Elongin-B poses the problem of binding a surface that is partly polar and partly oily. The site combines a β-strand whose backbone offers hydrogen bonds, hydrophobic side chains on a neighboring helix, and a long, proline-rich tail. A binder has to make up for the water it displaces from each. Here a 70-residue minibinder is mutated, each time starting from the best design so far. All structures and effects on binding are computed from a model's assessment of the interface, and none is measured.

Target sequence: MDVFLMIRRHKTTIFTDAKESTTVYELKRIVEGILKRPPEDQRLYKDDQLLDDGKTLGDSGFTNQTARPQAPATVGLAFRISDDAFEQLQVDPFSNPPELPDVMKPQDSGSTANEQSVQ

Starting binder sequence: GPIIFRVKGGRRLKLEYAEKKGDRYIIELEVFKDENLKEPDRTFILYRKAKSEEEAIKIAIEEFERLVNQ

Here is the predicted structure of the unmutated complex.
């Protein structure tokens, strides 16, 4: 069964797919490949609950029904800061963009280098 | 030059990195609040199955837009 996750720490979000049978440790290896921190320097959380390396994502409460592509489940991530300590789990909310209602904003027609719209 | 995507709400997404790993892609987007591109506001990374790099980039942008509209 596929599960879809947002792994979030501070201002970083990783959107990834995995299996219910994937272990927490294997997920830490994925994080290592992306963020370059080894599993022993990582803590993963569901809400406030620290996840066990040897358990599967399914056994940790991430199921096909609760971790869906259009509504992925959040996995909290904290890094080690010293031999004896990890940072506190913290996920920063997105800043609101500065925006005007579209009717008042000048249209930007096709102009700065390499800017692309996804249609 | 750098590849920049315009998304709804005035944000810009700069493609920093793309790599194929087996049947998955890593796509790293630096998120900027507006067109000034001064400091990235945050980092959004996709690591998912996709049929091509182009598809993976589209997925990354779509998922980012979904996340910020929550």
């Amino acid at each position: 069964m596929d599960v879809f996750l947002m792994i979030r720490r501070h201002k970083t979000t990783i959107f990834t797919d995995a299996k219910e049978s994937t272990t927490v440790y294997e997920l830490k290896r994925i994080v290592e490949g992306i963020l370059k921190r080894p599993p022993e320097d990582q803590r993963l959380y569901k809400d406030d609950q620290l996840l066990d390396d040897g358990k599967t994502l399914g056994d940790s409460g991430f199921t096909n029904q609760t971790a869906r592509p259009q509504a992925p489940a959040t996995v909290g991530l904290a890094f080690r800061i010293s031999d004896d300590a990890f940072e506190q789990l913290q996920v920063d909310p997105f800043s609101n963009p500065p925006e005007l209602p579209d009717v008042m904003k000048p249209q930007d027609s096709g102009s700065t280098a390499n800017e692309q719209s996804v249609q | 030059g750098p590849i920049i995507f315009r998304v709804k709400g005035g944000r810009r997404l700069k493609l920093e990195y793309a790599e194929k790993k087996g049947d998955r892609y890593i796509i790293e987007l630096e998120v900027f609040k507006d067109e000034n591109l001064k400091e990235p506001d945050r980092t959004f990374i996709l690591y998912r199955k996709a049929k091509s790099e182009e598809e993976a980039i589209k997925i990354a942008i779509e998922e980012f837009e979904r996340l910020v509209n929550q």

## Mutant 1: Pro2His and Phe5Thr

The binder's Pro2 makes a backbone hydrogen bond to target Asn114, and its Phe5 rests on Gln116 and Val118, all in the target's tail. Per the model, these mutations probably lower affinity. Neither new residue keeps a steady contact, and the binder shifts. Weaker attachment to the tail is a possible cause, though the two effects cannot be separated.

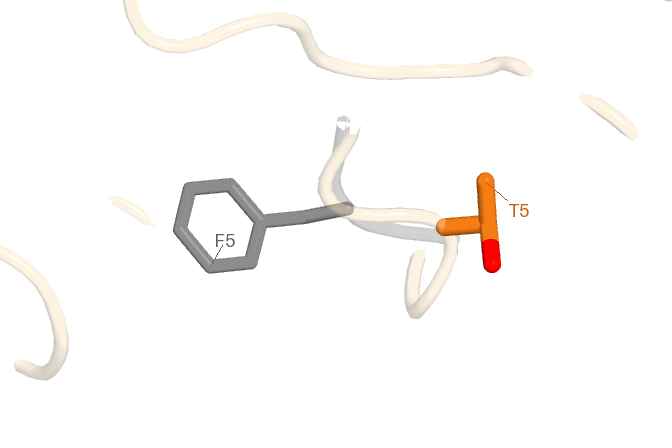
Phe5Thr, with the old binder overlaid on the new pose, the old side chain gray and the new one orange; target residues, blue in close-ups, are too distant to draw here. Throughout, dashed lines are the polar contacts of just the one model drawn; the text follows the consensus of the predictions, so the two can differ.

## Mutant 2: Ile4Arg and Asp41His

In the binder's first strand, Ile4 lies against target Glu115 and pairs its backbone with Gln116. In the fourth strand, Asp41 hydrogen-bonds to target Ser95. The predicted binding verdict is unfavorable. Arg4 only grazes Glu115 despite their opposite charges, His41 only grazes target Lys11 and Ser95, and the binder moves. The lost hydrogen bonds may contribute.

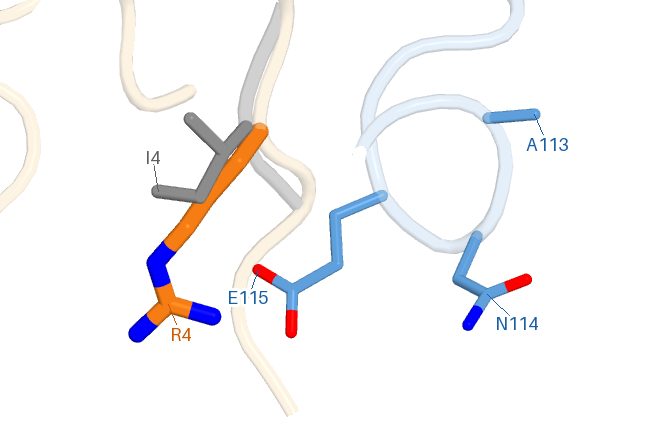
Ile4Arg beside target Ala113, Asn114 and Glu115.

## Mutant 3: Gly10Ala and Arg66Glu

The binder's Gly10 has no steady partner, while Arg66, on its helix, leans on target Gln70. In a word, the prediction is worse. Neither replacement holds a contact, and the binder shifts, bringing its Leu15 and Tyr17 against the target's helix. Either the charge reversal or the loss of glycine's flexibility could be responsible.

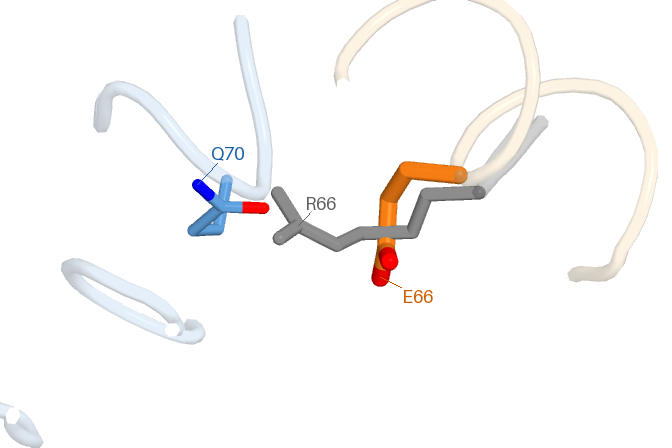
Arg66Glu near target Gln70, with the old binder overlaid on the new pose.

## Mutant 4: Arg42Thr and Ile45Val

Both positions lie in the binder's fourth strand, which pairs with the target's strand. Arg42 touches target Lys11 and Phe94 and bonds to the backbone of Asp92 and Pro93, but sits near the like-charged Arg8. Ile45 pairs with target Thr13 and Phe15 while contacting Ile14 and Ile34.

The substitutions are predicted to be neutral and are not kept. Thr42 gives up arginine's bonds but escapes the repulsion and bonds to the backbone of target Lys11, plausibly an even trade. Val45, still branched and hydrophobic, preserves isoleucine's contacts.

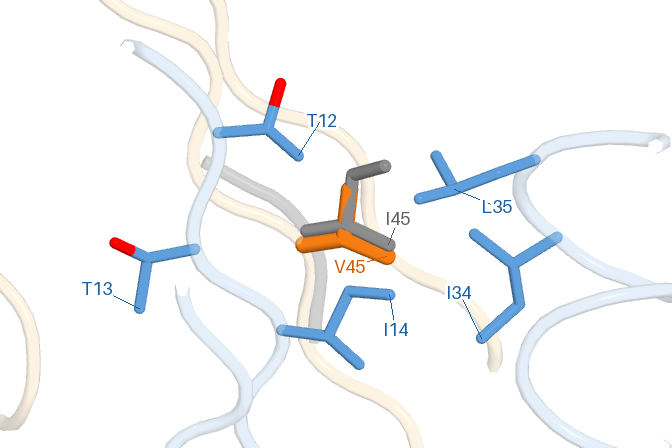
Ile45Val among target Thr12, Thr13, Ile14, Ile34 and Leu35.

## Mutant 5: Ile45Ala and Leu67Met

The binder's Ile45 reaches target Ile14 and Ile34, and its helical Leu67 meets target Phe94. The likely computed effect is weaker binding. Met67 adds contacts with target Met6 and Thr13, while Ala45 keeps the backbone pairing but falls short of Ile34. Since valine is tolerated, a methyl group may be too small for this patch, although methionine could share the blame.

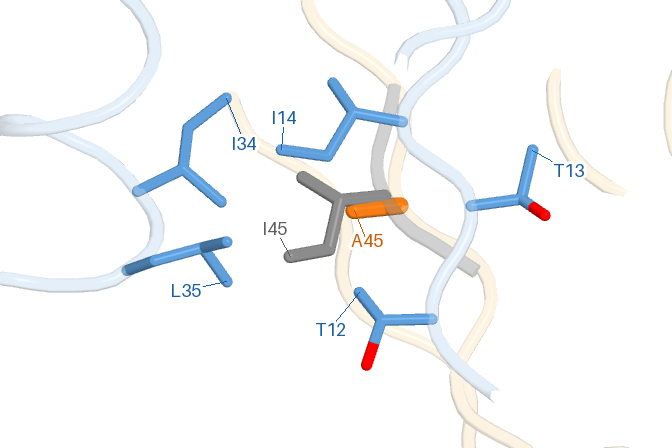
Ile45Ala among target Thr12, Thr13, Ile14, Ile34 and Leu35.

## Mutant 6: Arg11Val and Lys33Ile

The binder's Arg11 bonds to the backbone of target Ser95 and touches Pro97, and its loop residue Lys33 also rests on Ser95. Carrying both mutations, the binder is essentially unchanged in predicted binding, so they are set aside. Val11 loses its contacts, Ile33 just brushes Ser95, and the pose shifts. The original contacts appear dispensable.

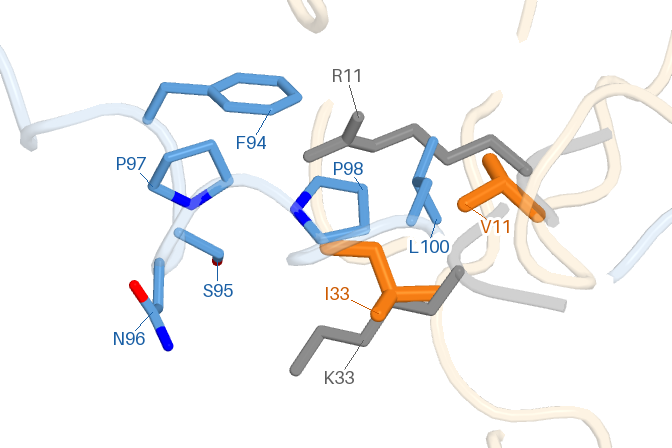
Arg11Val and Lys33Ile beside the target stretch from Phe94 to Pro98, and Leu100.

## Mutant 7: Arg48Phe and Arg66Glu

The binder's Arg48, in the fourth strand, lies across target Phe4, Phe15, Thr16 and Asp17, and its Arg66 touches Gln70. According to the model, this pair probably reduces affinity. The binder adopts a different pose, with Phe48 on target Val103 and Met104 and Glu66 without a partner. A rigid ring may fit the original site poorly, but Arg66Glu also occurs in mutant 3 and is equally suspect.

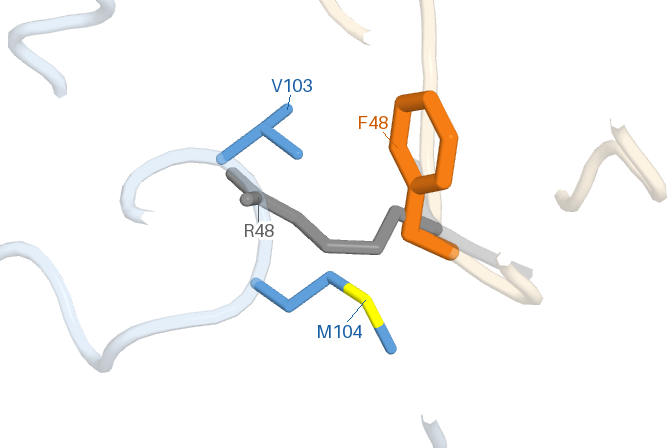
Arg48Phe with target Val103 and Met104, the old binder overlaid on the new pose.

## Mutant 8: Phe5His and Arg6Asn

The binder's Phe5 contacts target Gln116 and Val118. Its Arg6 touches Glu115, pairs with the backbone of Gln116 and bonds to Ser117. Here the computed verdict is neutral, and the starting design stays. Both positions release the tail, and the shifted binder places its Asp34 on target Pro98 and its Phe44 on Phe15. The end of the tail thus seems expendable, so its loss alone is a doubtful explanation for mutant 1.

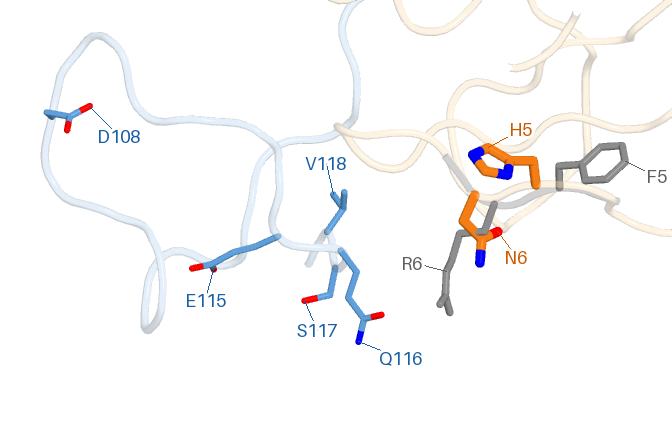
Arg6Asn and Phe5His with target Asp108 and Glu115 through Val118.

## Mutant 9: Arg11His and Ile61Lys

The binder's Arg11 engages target Ser95 and Pro97, while Ile61, on its helix, touches target Val118. Summed up in a word, predicted binding is worse. The pose shifts, His11 retains only Pro97, and Lys61 has no steady contact. Mutants 6 and 8 shed these contacts without penalty, so the contacts do not explain this result.

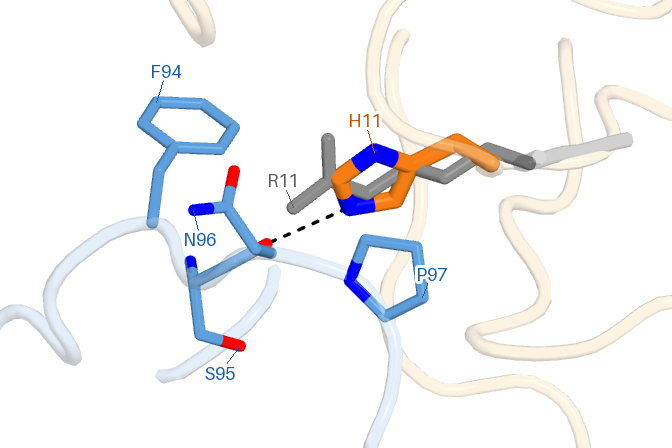
Arg11His beside target Phe94, Ser95, Asn96 and Pro97.

## Mutant 10: Tyr47Phe and Glu63Gln

The binder's Tyr47, in the fourth strand, bonds through its backbone to target Phe15 and Thr16, and lies against Thr16, Ile30 and Ile34. Glu63, on the binder's helix, touches target Phe15. These substitutions are predicted to enhance affinity, and the mutant becomes the best design so far.

Phe47 keeps the backbone bonds and both isoleucine contacts, while Gln63 touches target Pro72 as well as Phe15. Removing a hydroxyl and a charge probably makes it cheaper to strip water from these nonpolar surfaces, though neither mutation is tested alone.

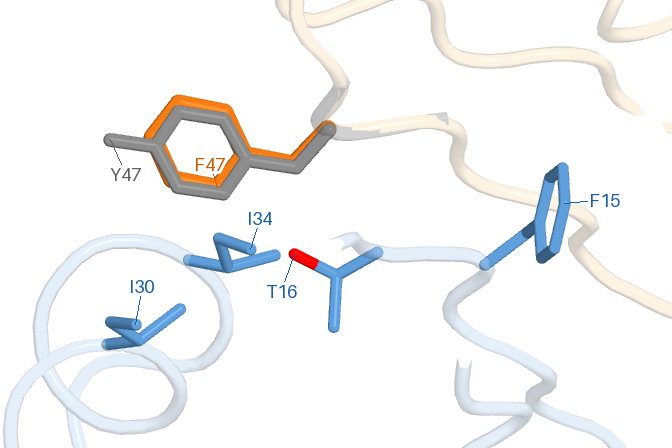
Tyr47Phe among target Phe15, Thr16, Ile30 and Ile34.

## Mutant 11: Asp41Glu and Leu67Ile

In the updated binder, Asp41 bonds to both the side chain and backbone of target Ser95, and Leu67 touches target Arg8 and Phe94. Modelled binding is likely neither stronger nor weaker, and the pair is dropped. Glu41 still bonds to Ser95, and Ile67 meets target Met6 and Phe94. Each replacement preserves the original chemistry, which may explain the tolerance.

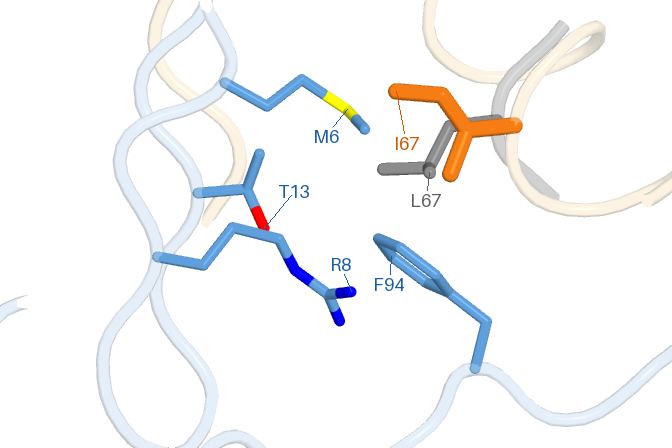
Leu67Ile among target Met6, Arg8, Thr13 and Phe94.

## Mutant 12: Ile4Val and Thr43Ser

The binder's Ile4 now only skims target Gln116, while its Thr43 pairs with the backbone of target Lys11 and Thr13. With these mutations, predicted binding matches that of the best design so far, which is retained. Val4 brushes target Ala113 and Asn114. Ser43 keeps the pairing, as is reasonable for bonds made by the main chain.

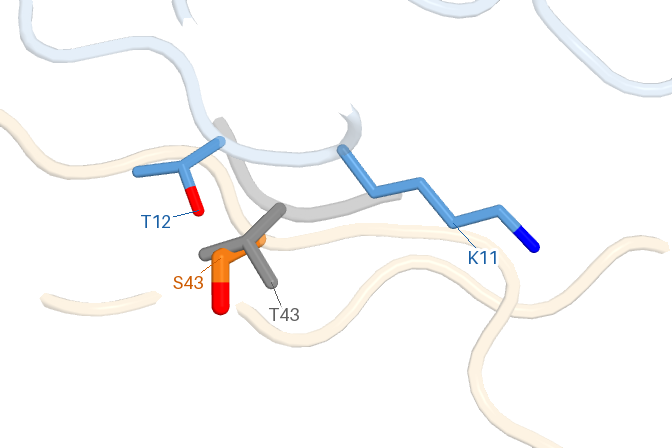
Thr43Ser beside target Lys11 and Thr12.

## Mutant 13: Ile45Gln and Glu65Phe

The binder's Ile45 sits against target Ile14 and Ile34, whereas its helical Glu65 has no steady target contact. Per the model, these mutations probably lower affinity by a large margin. Gln45 keeps the backbone bonds and Ile34 but loses Ile14, and Phe65 finds no partner. Placing a polar amide against hydrocarbon is the likeliest cost, although an indirect effect of Phe65 remains possible.

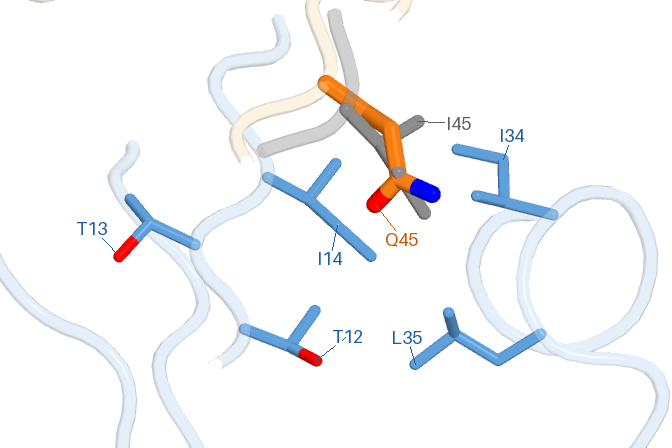
Ile45Gln among target Thr12, Thr13, Ile14, Ile34 and Leu35.

## Mutant 14: Gly10Asn and Arg42Asp

The binder's Gly10 lacks a partner, and its Arg42 contacts target Lys11 and Asp92 through Phe94, close to Arg8. The predicted verdict is neutral, so neither mutation is adopted. Asn10 grazes target Pro97, Asp42 touches only Phe94, and the binder's Asp41 loses its bonds to Ser95. As with threonine at position 42, relief of repulsion may offset the lost bonds.

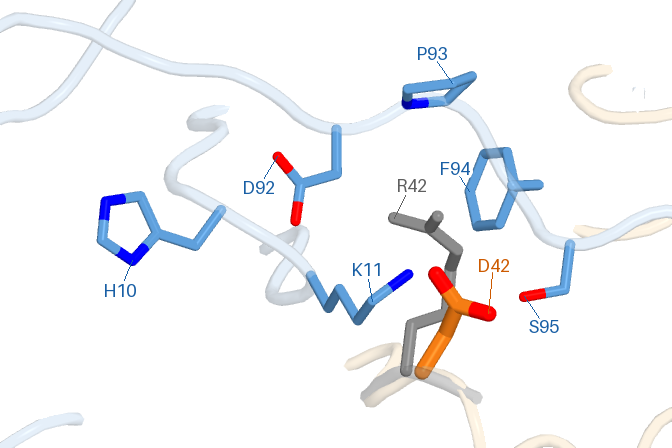
Arg42Asp with target His10, Lys11 and Asp92 through Ser95.

## Mutant 15: Phe5Asn and Phe47Trp

The binder's Phe5 now only brushes target Gln116, while its Phe47 nestles against target Ile30 and Ile34. The one-word prediction is worse. Asn5 has no steady contact. Trp47 keeps the backbone bonds and Ile34 but exchanges Ile30 for Thr16, and the binder shifts. Because Phe5 offers so little contact, a poor fit of the larger indole ring is the more plausible cause.

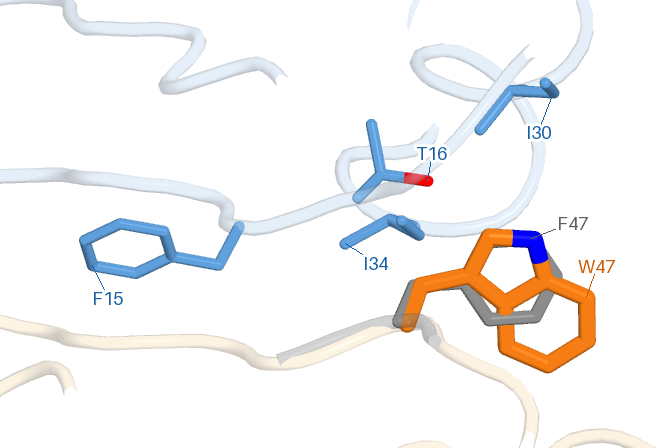
Phe47Trp among target Phe15, Thr16, Ile30 and Ile34.

## Mutant 16: Arg11Tyr and Arg24Lys

The binder's Arg11 bonds to the backbone of target Ser95, and Arg24, in its third strand, forms a salt bridge with target Asp17. The substitutions are computed to be neutral for affinity and are not carried forward. Tyr11 settles on target Phe94. Lys24 keeps the salt bridge and adds a bond to the backbone of Asp17, suggesting that either positive side chain serves.

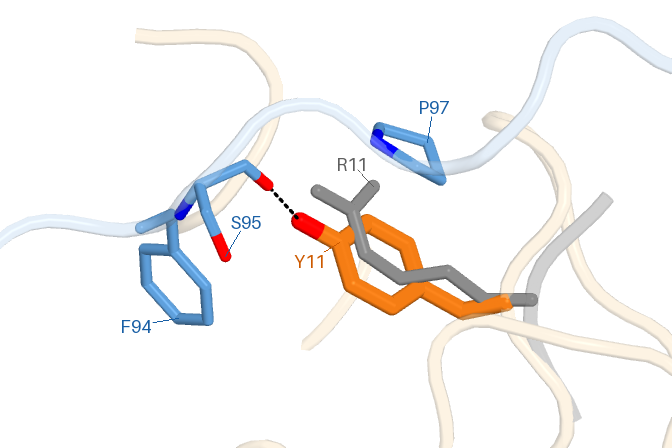
Arg11Tyr beside target Phe94, Ser95 and Pro97.

## Mutant 17: Ile4Val and Lys49Ser

The binder's Ile4 lightly touches target Gln116, and its Lys49 lies near the like-charged target Lys19. The expected effect is no real change in binding, and the best design so far stands. Val4 has no steady partner, while Ser49 removes the charge pairing and makes a backbone hydrogen bond to target Asp17. The repulsion may be mild because water screens it.

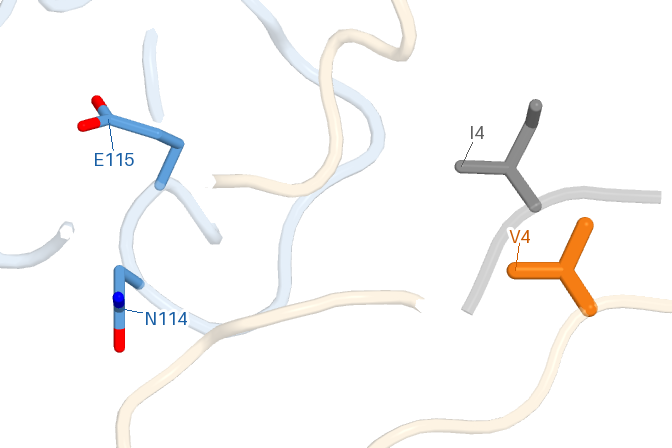
Ile4Val near target Asn114 and Glu115.

## Mutant 18: Arg48Ala and Ile59Leu

The binder's Arg48 spans target Phe4, Phe15, Thr16 and Asp17, while Ile59, on its helix, scarcely reaches Phe15. Carrying these mutations, the binder is improved in predicted binding, and both are kept. Ala48 touches only Phe15, but Leu59 and the binder's Phe44 now pack against that ring too. Removing the long, charged side chain may let nonpolar groups close around it, or leucine's shape may simply fit better.

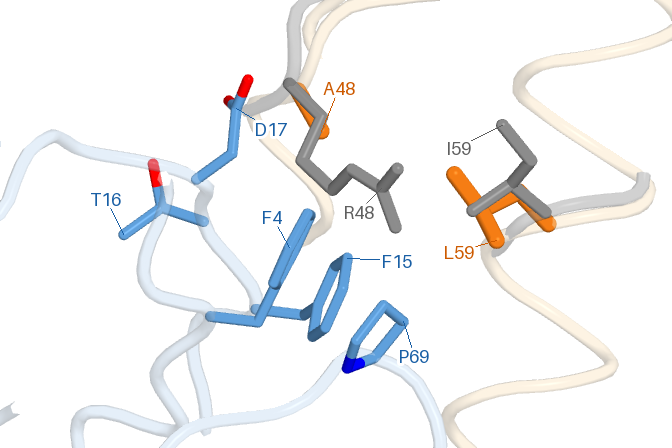
Arg48Ala and Ile59Leu with target Phe4, Phe15, Thr16, Asp17 and Pro69.

## What the target asks of a binder

The best design overall is mutant 18, which carries Tyr47Phe, Arg48Ala, Ile59Leu and Glu63Gln. It is predicted to bind better than the starting design, with a confidently modelled interface.

Final binder sequence: GPIIFRVKGGRRLKLEYAEKKGDRYIIELEVFKDENLKEPDRTFILFAKAKSEEEAIKLAIEQFERLVNQ

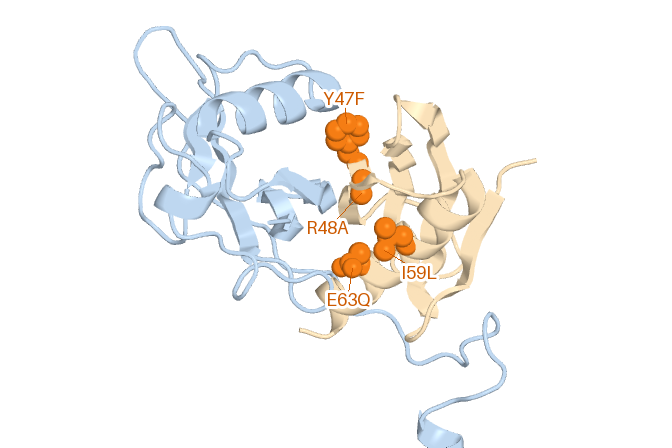
The final complex, with the target pale blue, the binder pale orange and the side chains that differ from the start as orange spheres.

The predictions favor a binder strand that pairs, through positions 43, 45 and 47, with the target's backbone from Lys11 to Thr16. Toward target Ile14, Ile30 and Ile34, they favor a branched hydrophobic residue at 45, isoleucine or valine, and phenylalanine at 47. Around target Phe15, they favor uncharged packing from binder Phe44, Leu46, Ala48, Leu59 and Gln63. The binder's Phe64, Leu67 and Val68 cover target Phe94, and a positive residue at 24 complements target Asp17.

Binder positions 11 and 42 accept varied chemistry, and contacts with the end of the target's tail appear optional. Since mutations come in pairs, individual blame is uncertain, but the predictions argue most strongly against a polar residue at 45. They also discourage alanine there, tryptophan at 47, phenylalanine at 48 and glutamate at 66.